User: What surface does this nanobody cover on its target, a PF08974 domain protein from Filifactor alocis?

Target: MGIIANYNYLSNKDLKELKTFYSEKNEAFKETEEVNSDVKISLDLDKMWDVLHFVLTGTSGSEPIKNNPLSEAILGVTFIEEVEEFLSYTEKVRIQDIVSALRHFDIETAMETFSMKECQIANLYPDIWNDKEETDEIKEELTDYFYKLKDFYQKILEVNGNVTITIC

Starting nanobody: QVQLQESGGGLVEAGGSLRLSCLGSGLLSDFLIMGWFRQAPGKEREFVASILNRKDYTNYADSVKGRFTISRDNAKNTVYLQMSSLKPEDTAVYYCAGFSRSGRIVWGQGTQVTVSS

In silico complex, binder last:
């Protein structure tokens, strides 16, 4: 129906296994930390991942920005390009930087300058930018999703977790 | 909740062949990456082979290259591991695994392969 972005906690064990799926050689790490699979931290950004990336970085989420923690918050750090669907992961060492960047971003100020026309010109997914009467509701949704995104990464940081992202 | 179930294990003489099957209780299209792992007694689980959604992308452990072939049949909702030129060192419990779009790895229960000399 739509292209939906999902964010999930990724344990060290599952990260190791994920890396070995597409590459024979990852050195076996003897991780002393054992993360129980009972941990469930997830976020569904629905279809708003592209416009939220645009609000955070000024560019469409179709083009990840390298070494930009705001872009990485939406799209991830390491991409598995051999899969047809979008799949990425972010290792725990980067999570604190992402949390810090989200904490310093002022979504309220960003929404004061939010423009449906700019979204249309940028050809952002989904194509909803012609309906000017929806502007205030879209701004409210974006603000809500932004805070959910901050909360998601804060919870990941608290459990010293990794993140996997699928957009499909 | 998708579950994976292996079949096709058993006892085979060295030099022989065996085909393992991995059937999903749900849609295998929910898995972005599928693979086989094995675990011999007293050893850590090791990677054997993987196949991504794109059938042209497969990966093999050095120890099985040229002898094992992984394949995927989406119409039958099944992943296969064709094993040939089997050696006693291939004796292990073989596990099917999949990395789902929900960000989780799902493991099968395992099937025993025993290669006798």
């Amino acid at each position: 129906m739509g292209i939906i972005a999902n964010y999930n906690y990724l344990s060290n064990k599952d990260l190791k296994e994920l890396k070995t799926f597409y590459s024979e050689k990852n050195e076996a790490f003897k991780e002393t930390e054992e993360v129980n699979s009972d941990v469930k931290i997830s976020l569904d950004l629905d279809k708003m991942w592209d416009v939220l990336h645009f609000v955070l970085t000024g560019t469409s989420g179709s083009e990840p920005i390298k070494n930009n923690p705001l872009s990485e918050a939406i799209l991830g750090v390491t991409f598995i390009e051999e899969v047809e669907e979008f799949l990425s992961y972010t290792e725990k060492v980067r999570i604190q930087d992402i949390v810090s960047a989200l904490r310093h971003f002022d979504i309220e100020t960003a929404m004061e300058t939010f423009s449906m026309k700019e979204c249309q010109i940028a050809n952002l997914y989904p194509d909803i930018w012609n309906d000017k009467e929806e502007t205030d509701e879209i701004k409210e949704e974006l603000t809500d999703y932004f805070y959910k995104l901050k909360d998601f990464y804060q919870k990941i940081l608290e459990v010293n977790g990794n993140v996997t992202i699928t957009i499909c | 909740q998708v579950q994976l179930q292996e079949s096709g294990g058993g006892l085979v003489e060295a030099g022989g062949s065996l085909r393992l099957s991995c059937l999903g209780s749900g849609l295998l299209s929910d898995f972005l990456i599928m693979g086989w792992f094995r675990q011999a007694p007293g050893k850590e689980r090791e990677f054997v082979a993987s196949i991504l959604n794109r059938k042209d992308y497969t990966n093999y452990a050095d120890s099985v290259k040229g002898r094992f072939t992984i394949s995927r049949d989406n119409a039958k909702n099944t992943v296969y591991l064709q094993m040939s030129s089997l050696k006693p060192e291939d004796t292990a419990v073989y596990y099917c695994a999949g990395f789902s779009r929900s960000g989780r790895i799902v493991w099968g229960q395992g099937t025993q392969v025993t290669v006798s000399s």

Advisor: It covers a helix bearing the target's Phe21, an acidic loop from Glu81 to Glu85, and neighboring strands carrying Asn8, Leu87 and Thr166. Numbering is sequential along each chain, not an antibody scheme. All structures and outcomes here are computed, not measured.

User: Which direction does predicted binding move with R101H?

Advisor: It stays about flat. In CDR3, Arg101 forms a salt bridge with the target's Glu85 and a backbone hydrogen bond to Thr166. Histidine loses both but keeps touching Cys168 and bonds through its backbone to the target's Asn8, which may compensate. The starting sequence remains the working design.

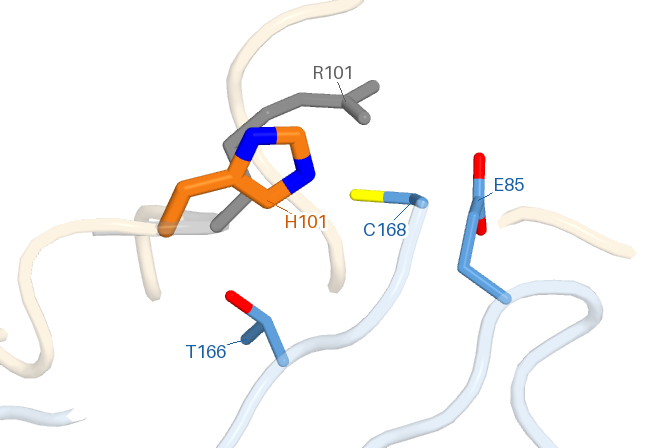
R101H, with the old side chain gray, the new one orange, and the target's Glu85, Thr166 and Cys168 blue. These views use one predicted model apiece and draw its polar contacts as dashes; the discussion ignores those that don't recur across predictions.

User: Assume G35M/G98D/S102M were introduced. Is binding predicted to drop?

Advisor: Yes, sharply, and no reliable complex emerges. Both binder glycines, in CDR1 and CDR3, graze the target's Phe21, while Ser102 bonds through its backbone to Asn8. Bulk or charge beside that ring may be disruptive, but no single replacement can be blamed.

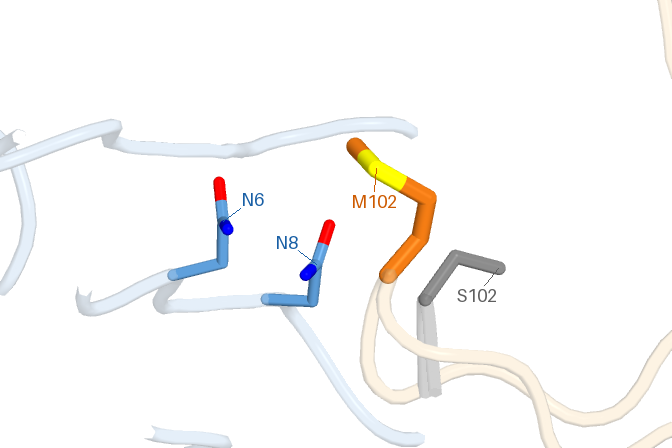
S102M beside the target's Asn6 and Asn8.

User: Predict the direction in which I105F shifts affinity.

Advisor: Upward; affinity likely rises. Ile105 in CDR3 rests against the target's Asp14, Glu17 and Phe21. Phenylalanine keeps these and reaches Leu18, probably covering the helix's hydrophobic face more fully. The binder's Ile33 also meets the target's Val83, and its Gly103 gains a backbone hydrogen bond to Thr164. This becomes the working design.

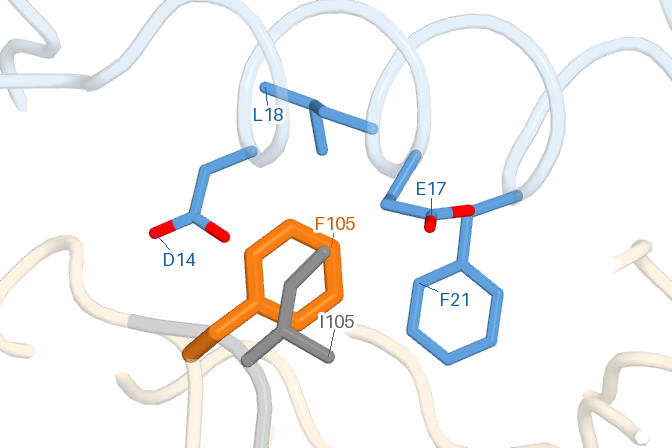
I105F with the target's Asp14, Glu17, Leu18 and Phe21.

User: Would you expect G98P/F99I/S102Y to loosen the binder's hold?

Advisor: Yes, the predicted hold loosens greatly. In CDR3, Phe99 spans the target's Leu18, Phe21, Leu87 and Thr164, whereas isoleucine reaches only the first two. Pro98 makes no lasting contact, and Tyr102 adds one with the target's Asn6. Lost packing and a proline-distorted loop are both plausible causes, so Ile105's earlier replacement remains the only one kept.

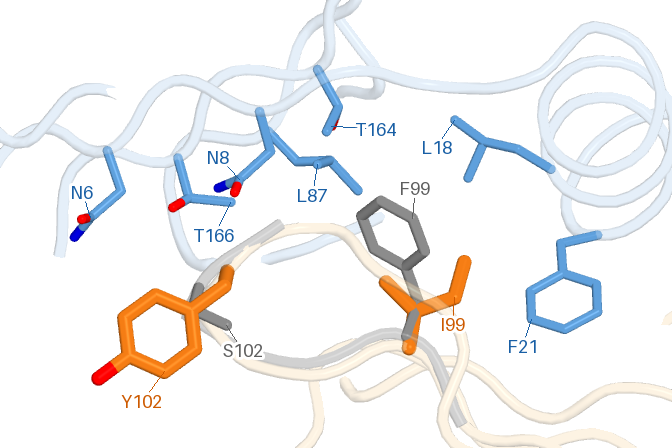
F99I/S102Y with target residues including Asn6, Leu18, Phe21 and Leu87.

User: Which way does binding move with R54H/R101Y/S102D?

Advisor: Downward, in the prediction. His54 in CDR2 still touches the target's Glu84, Asp102 keeps the backbone bond to Asn8, and Tyr101 trades the Glu85 salt bridge for a hydrogen bond. Removing two positive charges and adding a negative one probably suits this acidic surface poorly.

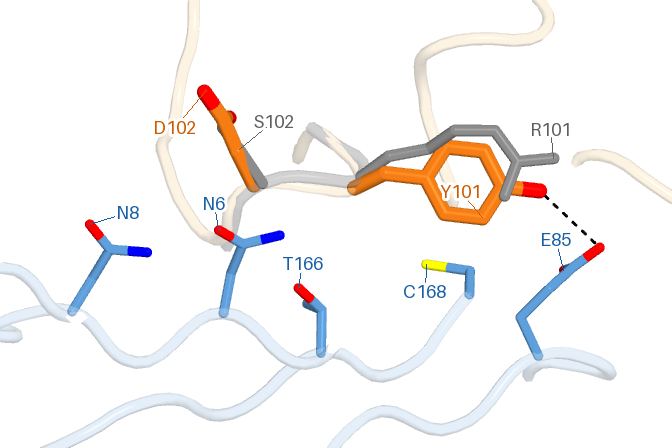
R101Y/S102D near the target's Asn8, Glu85, Thr166 and Cys168.

User: With L32V, is binding predicted to drop?

Advisor: Yes, it is. Leu32 in CDR1 lies against the target's Glu85 and Leu87. The shorter valine touches Val83 and Glu85 but misses Leu87, a hydrophobic contact that may matter. Leucine stays.

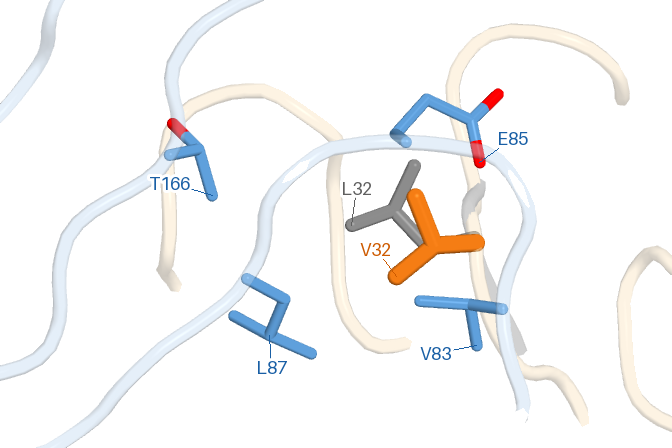
L32V with the target's Val83, Glu85, Leu87 and Thr166.

User: How does I33F/S50L/G103I shift affinity?

Advisor: It likely falls steeply. Phe33 in CDR1 exchanges the target's Val83 for Leu18. Leu50 in CDR2 cannot make serine's hydrogen bond to the backbone of the target's Phe21, and Ile103 loses the Thr164 bond. The binder's Phe99 also leaves Phe21, suggesting that the combined bulk unsettles the fit.

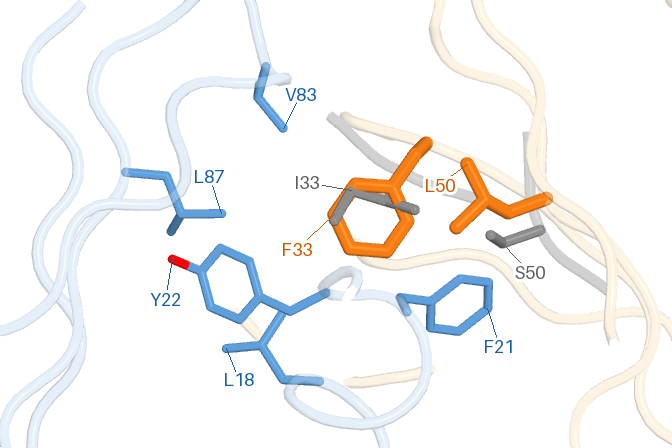
I33F/S50L near the target's Leu18, Phe21, Tyr22 and Val83.

User: Would you expect L32F to loosen the hold?

Advisor: Yes, it is predicted to loosen. The ring keeps leucine's contacts with the target's Glu85 and Leu87 and adds Val83 and Thr166. The binder's Arg54 gains contacts with the acidic loop, while its Leu52 loses Val83. These mostly added contacts do not explain the decline, and the working design keeps leucine.

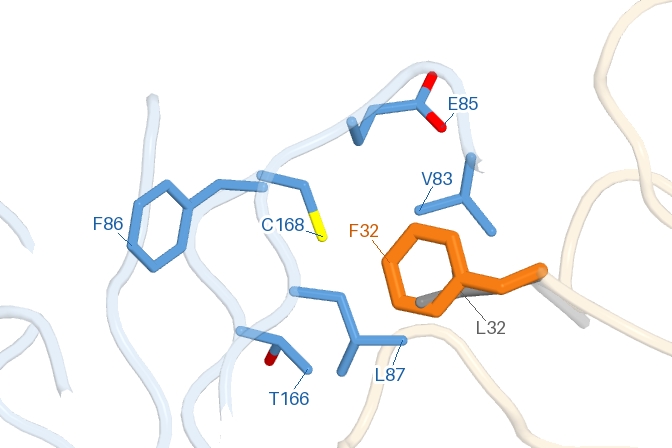
L32F with target residues including Val83, Glu85, Leu87 and Thr166.

User: Where does predicted binding go with N59S?

Advisor: It hardly moves. Asn59 in CDR2 hydrogen-bonds to the backbone of the target's Tyr22, and the shorter serine finds no stable partner. That bond appears to contribute little, though the variant offers no gain worth keeping.

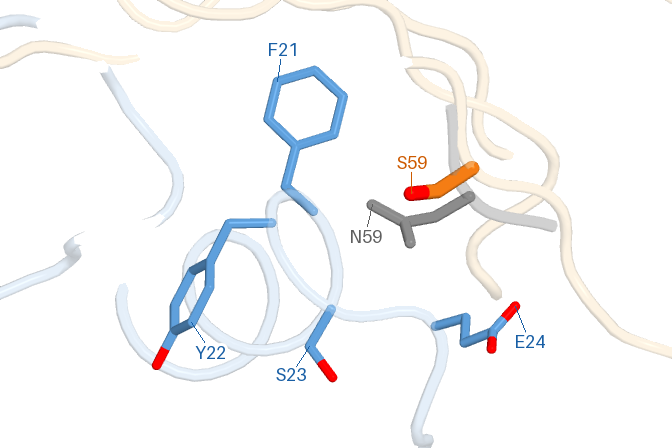
N59S beside the target's Phe21, Tyr22, Ser23 and Glu24.

User: Assume L52I/N59Y/G98L were introduced. Is binding predicted to drop?

Advisor: No, it stays about level. Ile52 in CDR2 touches the target's Tyr22 instead of Glu82 and Val83. Tyr59 swaps the hydrogen bond for packing along Tyr22, Ser23 and Glu24, and Leu98 only brushes Phe21, as glycine does. Position 98 can therefore take a larger side chain, at least in this combination. None is carried forward.

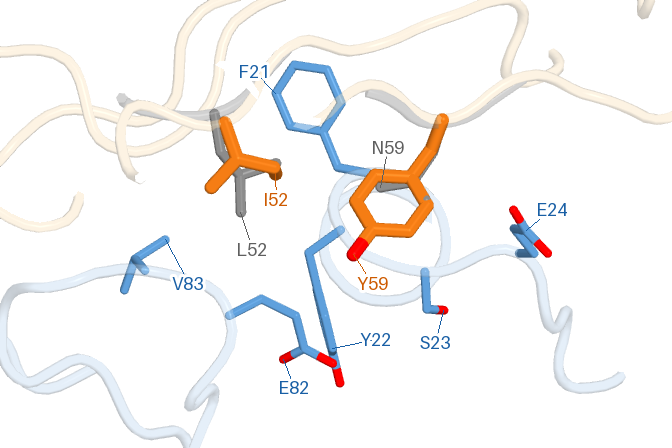
L52I/N59Y with target residues including Tyr22, Glu24, Glu82 and Val83.

User: Predict the direction in which N59F shifts affinity.

Advisor: Neither direction; affinity is likely about unchanged. Like tyrosine, the ring lies along the target's Tyr22, Ser23 and Glu24 in place of the hydrogen bond. The binder's Arg54 gains a salt bridge to Glu84, and its Leu52 loses Val83. Position 59 looks permissive, and asparagine stays.

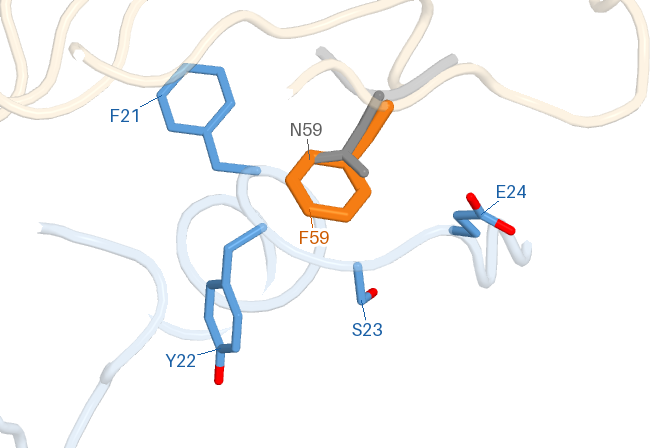
N59F beside the target's Phe21, Tyr22, Ser23 and Glu24.

User: Would you expect S50Y/N59H/G103L to loosen the hold?

Advisor: Yes, the modelled hold is far weaker, with no dependable binding arrangement. The original binder residues hydrogen-bond to the target's Phe21, Tyr22 and Thr164, respectively. Since position 59 tolerates other replacements, crowding at 50 or 103 is the likelier cause, though that is an inference.

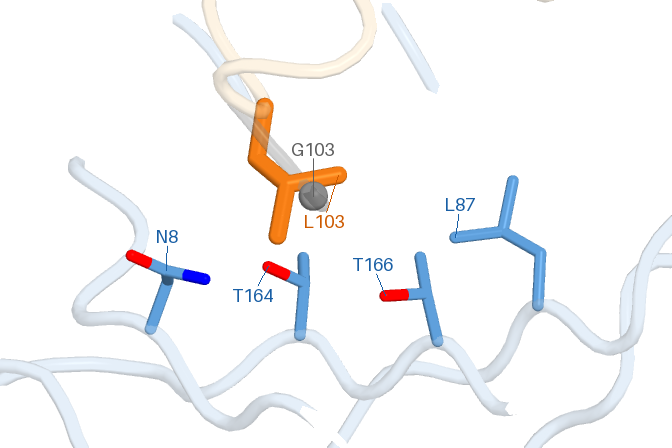
G103L near the target's Asn8, Leu87, Thr164 and Thr166.

User: Which direction does binding move with Y57F?

Advisor: Nowhere much, by the prediction. Either ring at this CDR2 position rests on the target's Glu82, so the hydroxyl seems dispensable. The working design is unchanged.

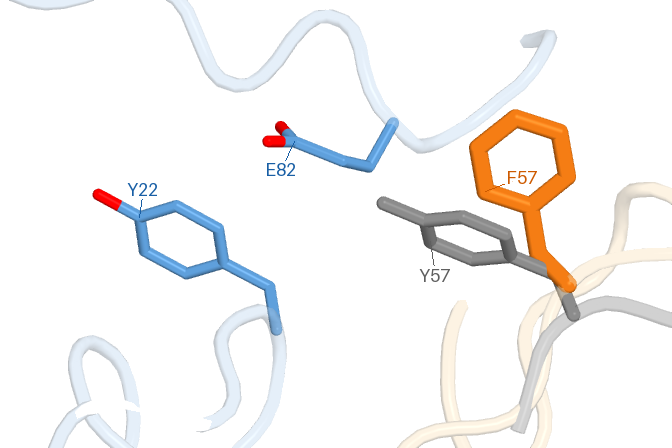
Y57F with the target's Tyr22 and Glu82.

User: Suppose L32F/R101K/R104L were introduced. Is binding predicted to drop?

Advisor: No, it is predicted to rise greatly. Phe32 leaves the target's Glu85 and covers Val83, Phe86, Leu87, Thr166 and Cys168. Lys101 preserves arginine's contacts, including the Glu85 salt bridge. Leu104 in CDR3 still touches the target's Asn8 but removes a positive charge near its Lys40.

Relieved repulsion and a better-seated ring may both help. L32F alone lowers predicted binding, however, so the credit belongs to the combination. All three enter the working design.

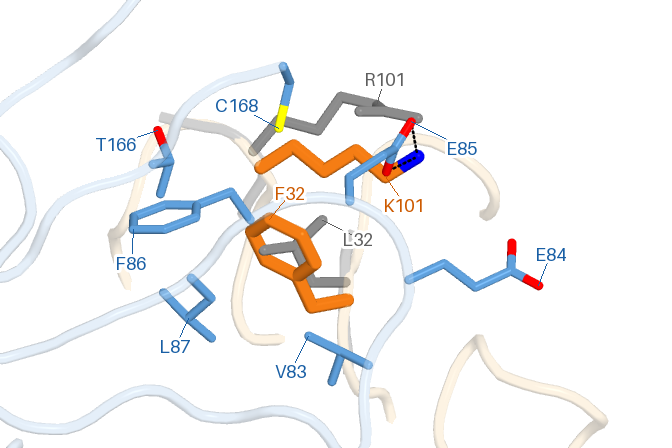
L32F/R101K with target residues including Val83, Glu85, Phe86, Leu87 and Cys168.

User: What does G98K/K101L/S102H do to affinity?

Advisor: It likely drops sharply. Leu101 keeps the target's Thr166 and Cys168 but loses the Glu85 salt bridge, His102 retains the Asn8 bond, and Lys98 puts a charge near Phe21. Because R101H loses that bridge without evident cost, its loss may not be the whole explanation. The variant is set aside.

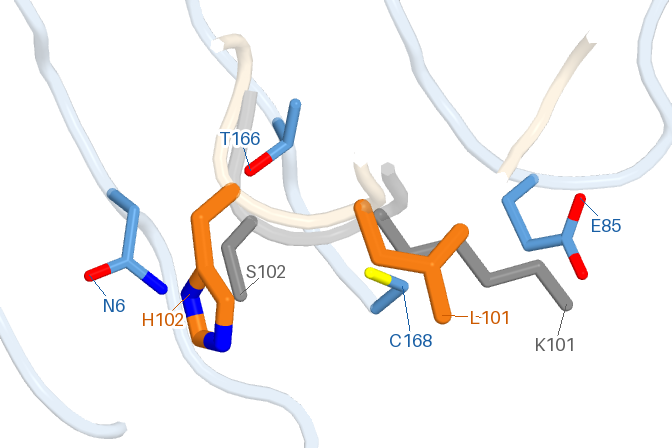
K101L/S102H near the target's Asn6, Glu85, Thr166 and Cys168.

User: Would you expect G103Q to loosen the hold?

Advisor: Yes, the predicted loss is large. Where glycine makes a backbone bond to the target's Thr164, glutamine hydrogen-bonds to Asn6, Thr164 and Thr166. Yet the binder's Phe32, Ile33 and Leu52 lose the target's Phe86, Tyr22 and Val83, respectively. A side chain here may strain CDR3 or displace the binder, consistent with the variants carrying isoleucine or leucine. Glycine stays.

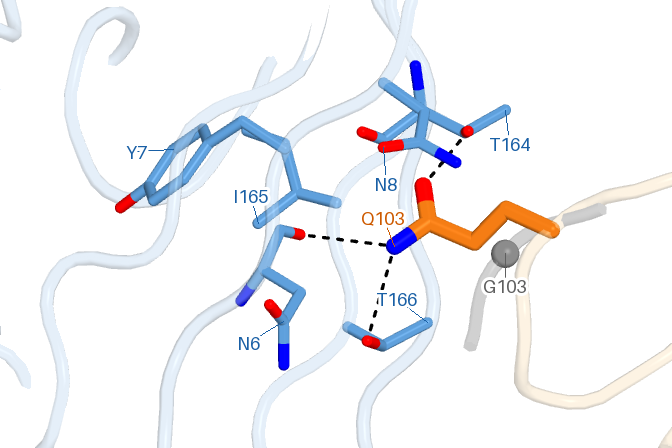
G103Q with target residues including Asn6, Asn8, Thr164 and Thr166.

User: Which direction does binding move with S102L?

Advisor: Upward, according to the prediction. Leucine keeps serine's backbone bond to the target's Asn8 and adds packing against Asn6, plausibly covering more of the strand. Tyrosine makes the same contacts, but its accompanying replacements obscure its effect. Leu102 joins the working design.

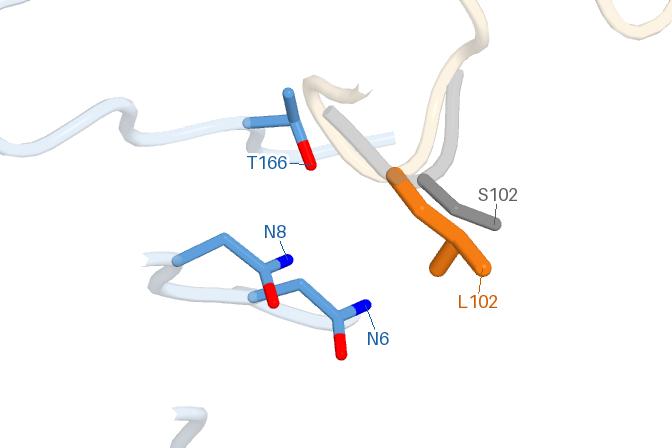
S102L beside the target's Asn6, Asn8 and Thr166.

User: Which design is best overall?

Advisor: The one carrying L32F/R101K/S102L/R104L/I105F, which has a confidently modelled interface and is predicted to bind far better than the start.

Final nanobody: QVQLQESGGGLVEAGGSLRLSCLGSGLLSDFFIMGWFRQAPGKEREFVASILNRKDYTNYADSVKGRFTISRDNAKNTVYLQMSSLKPEDTAVYYCAGFSKLGLFVWGQGTQVTVSS

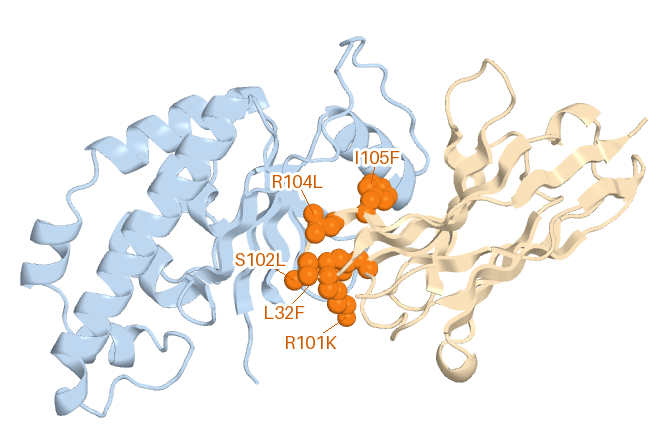
The final complex, with the target pale blue, the binder pale orange, and side chains that differ from the start as orange spheres.

User: What does this target want from a binder?

Advisor: The predictions favor hydrophobic packing around the target's Leu18 and Phe21, supplied by the binder's Phe99 and Phe105, with Ile33 and a small, hydrogen-bonding Ser50 also meeting Phe21. Along the target's strands, they favor backbone hydrogen bonds from binder positions 101 to 103, with leucine at 102 and glycine at 103. Phe32 is favored over the target's Val83 and Leu87 when accompanied by Lys101, facing Glu85, and an uncharged Leu104. Binder positions 57 and 59 show some latitude.

The predictions argue against a side chain at binder position 103 and against shortening 32 to valine. Less certainly, since these replacements appear only in groups, they disfavor bulk at 33, 35 and 50, charge or proline at 98, shrinking 99, and making the binder more negative near the acidic loop. Extra contacts alone do not ensure better predicted binding.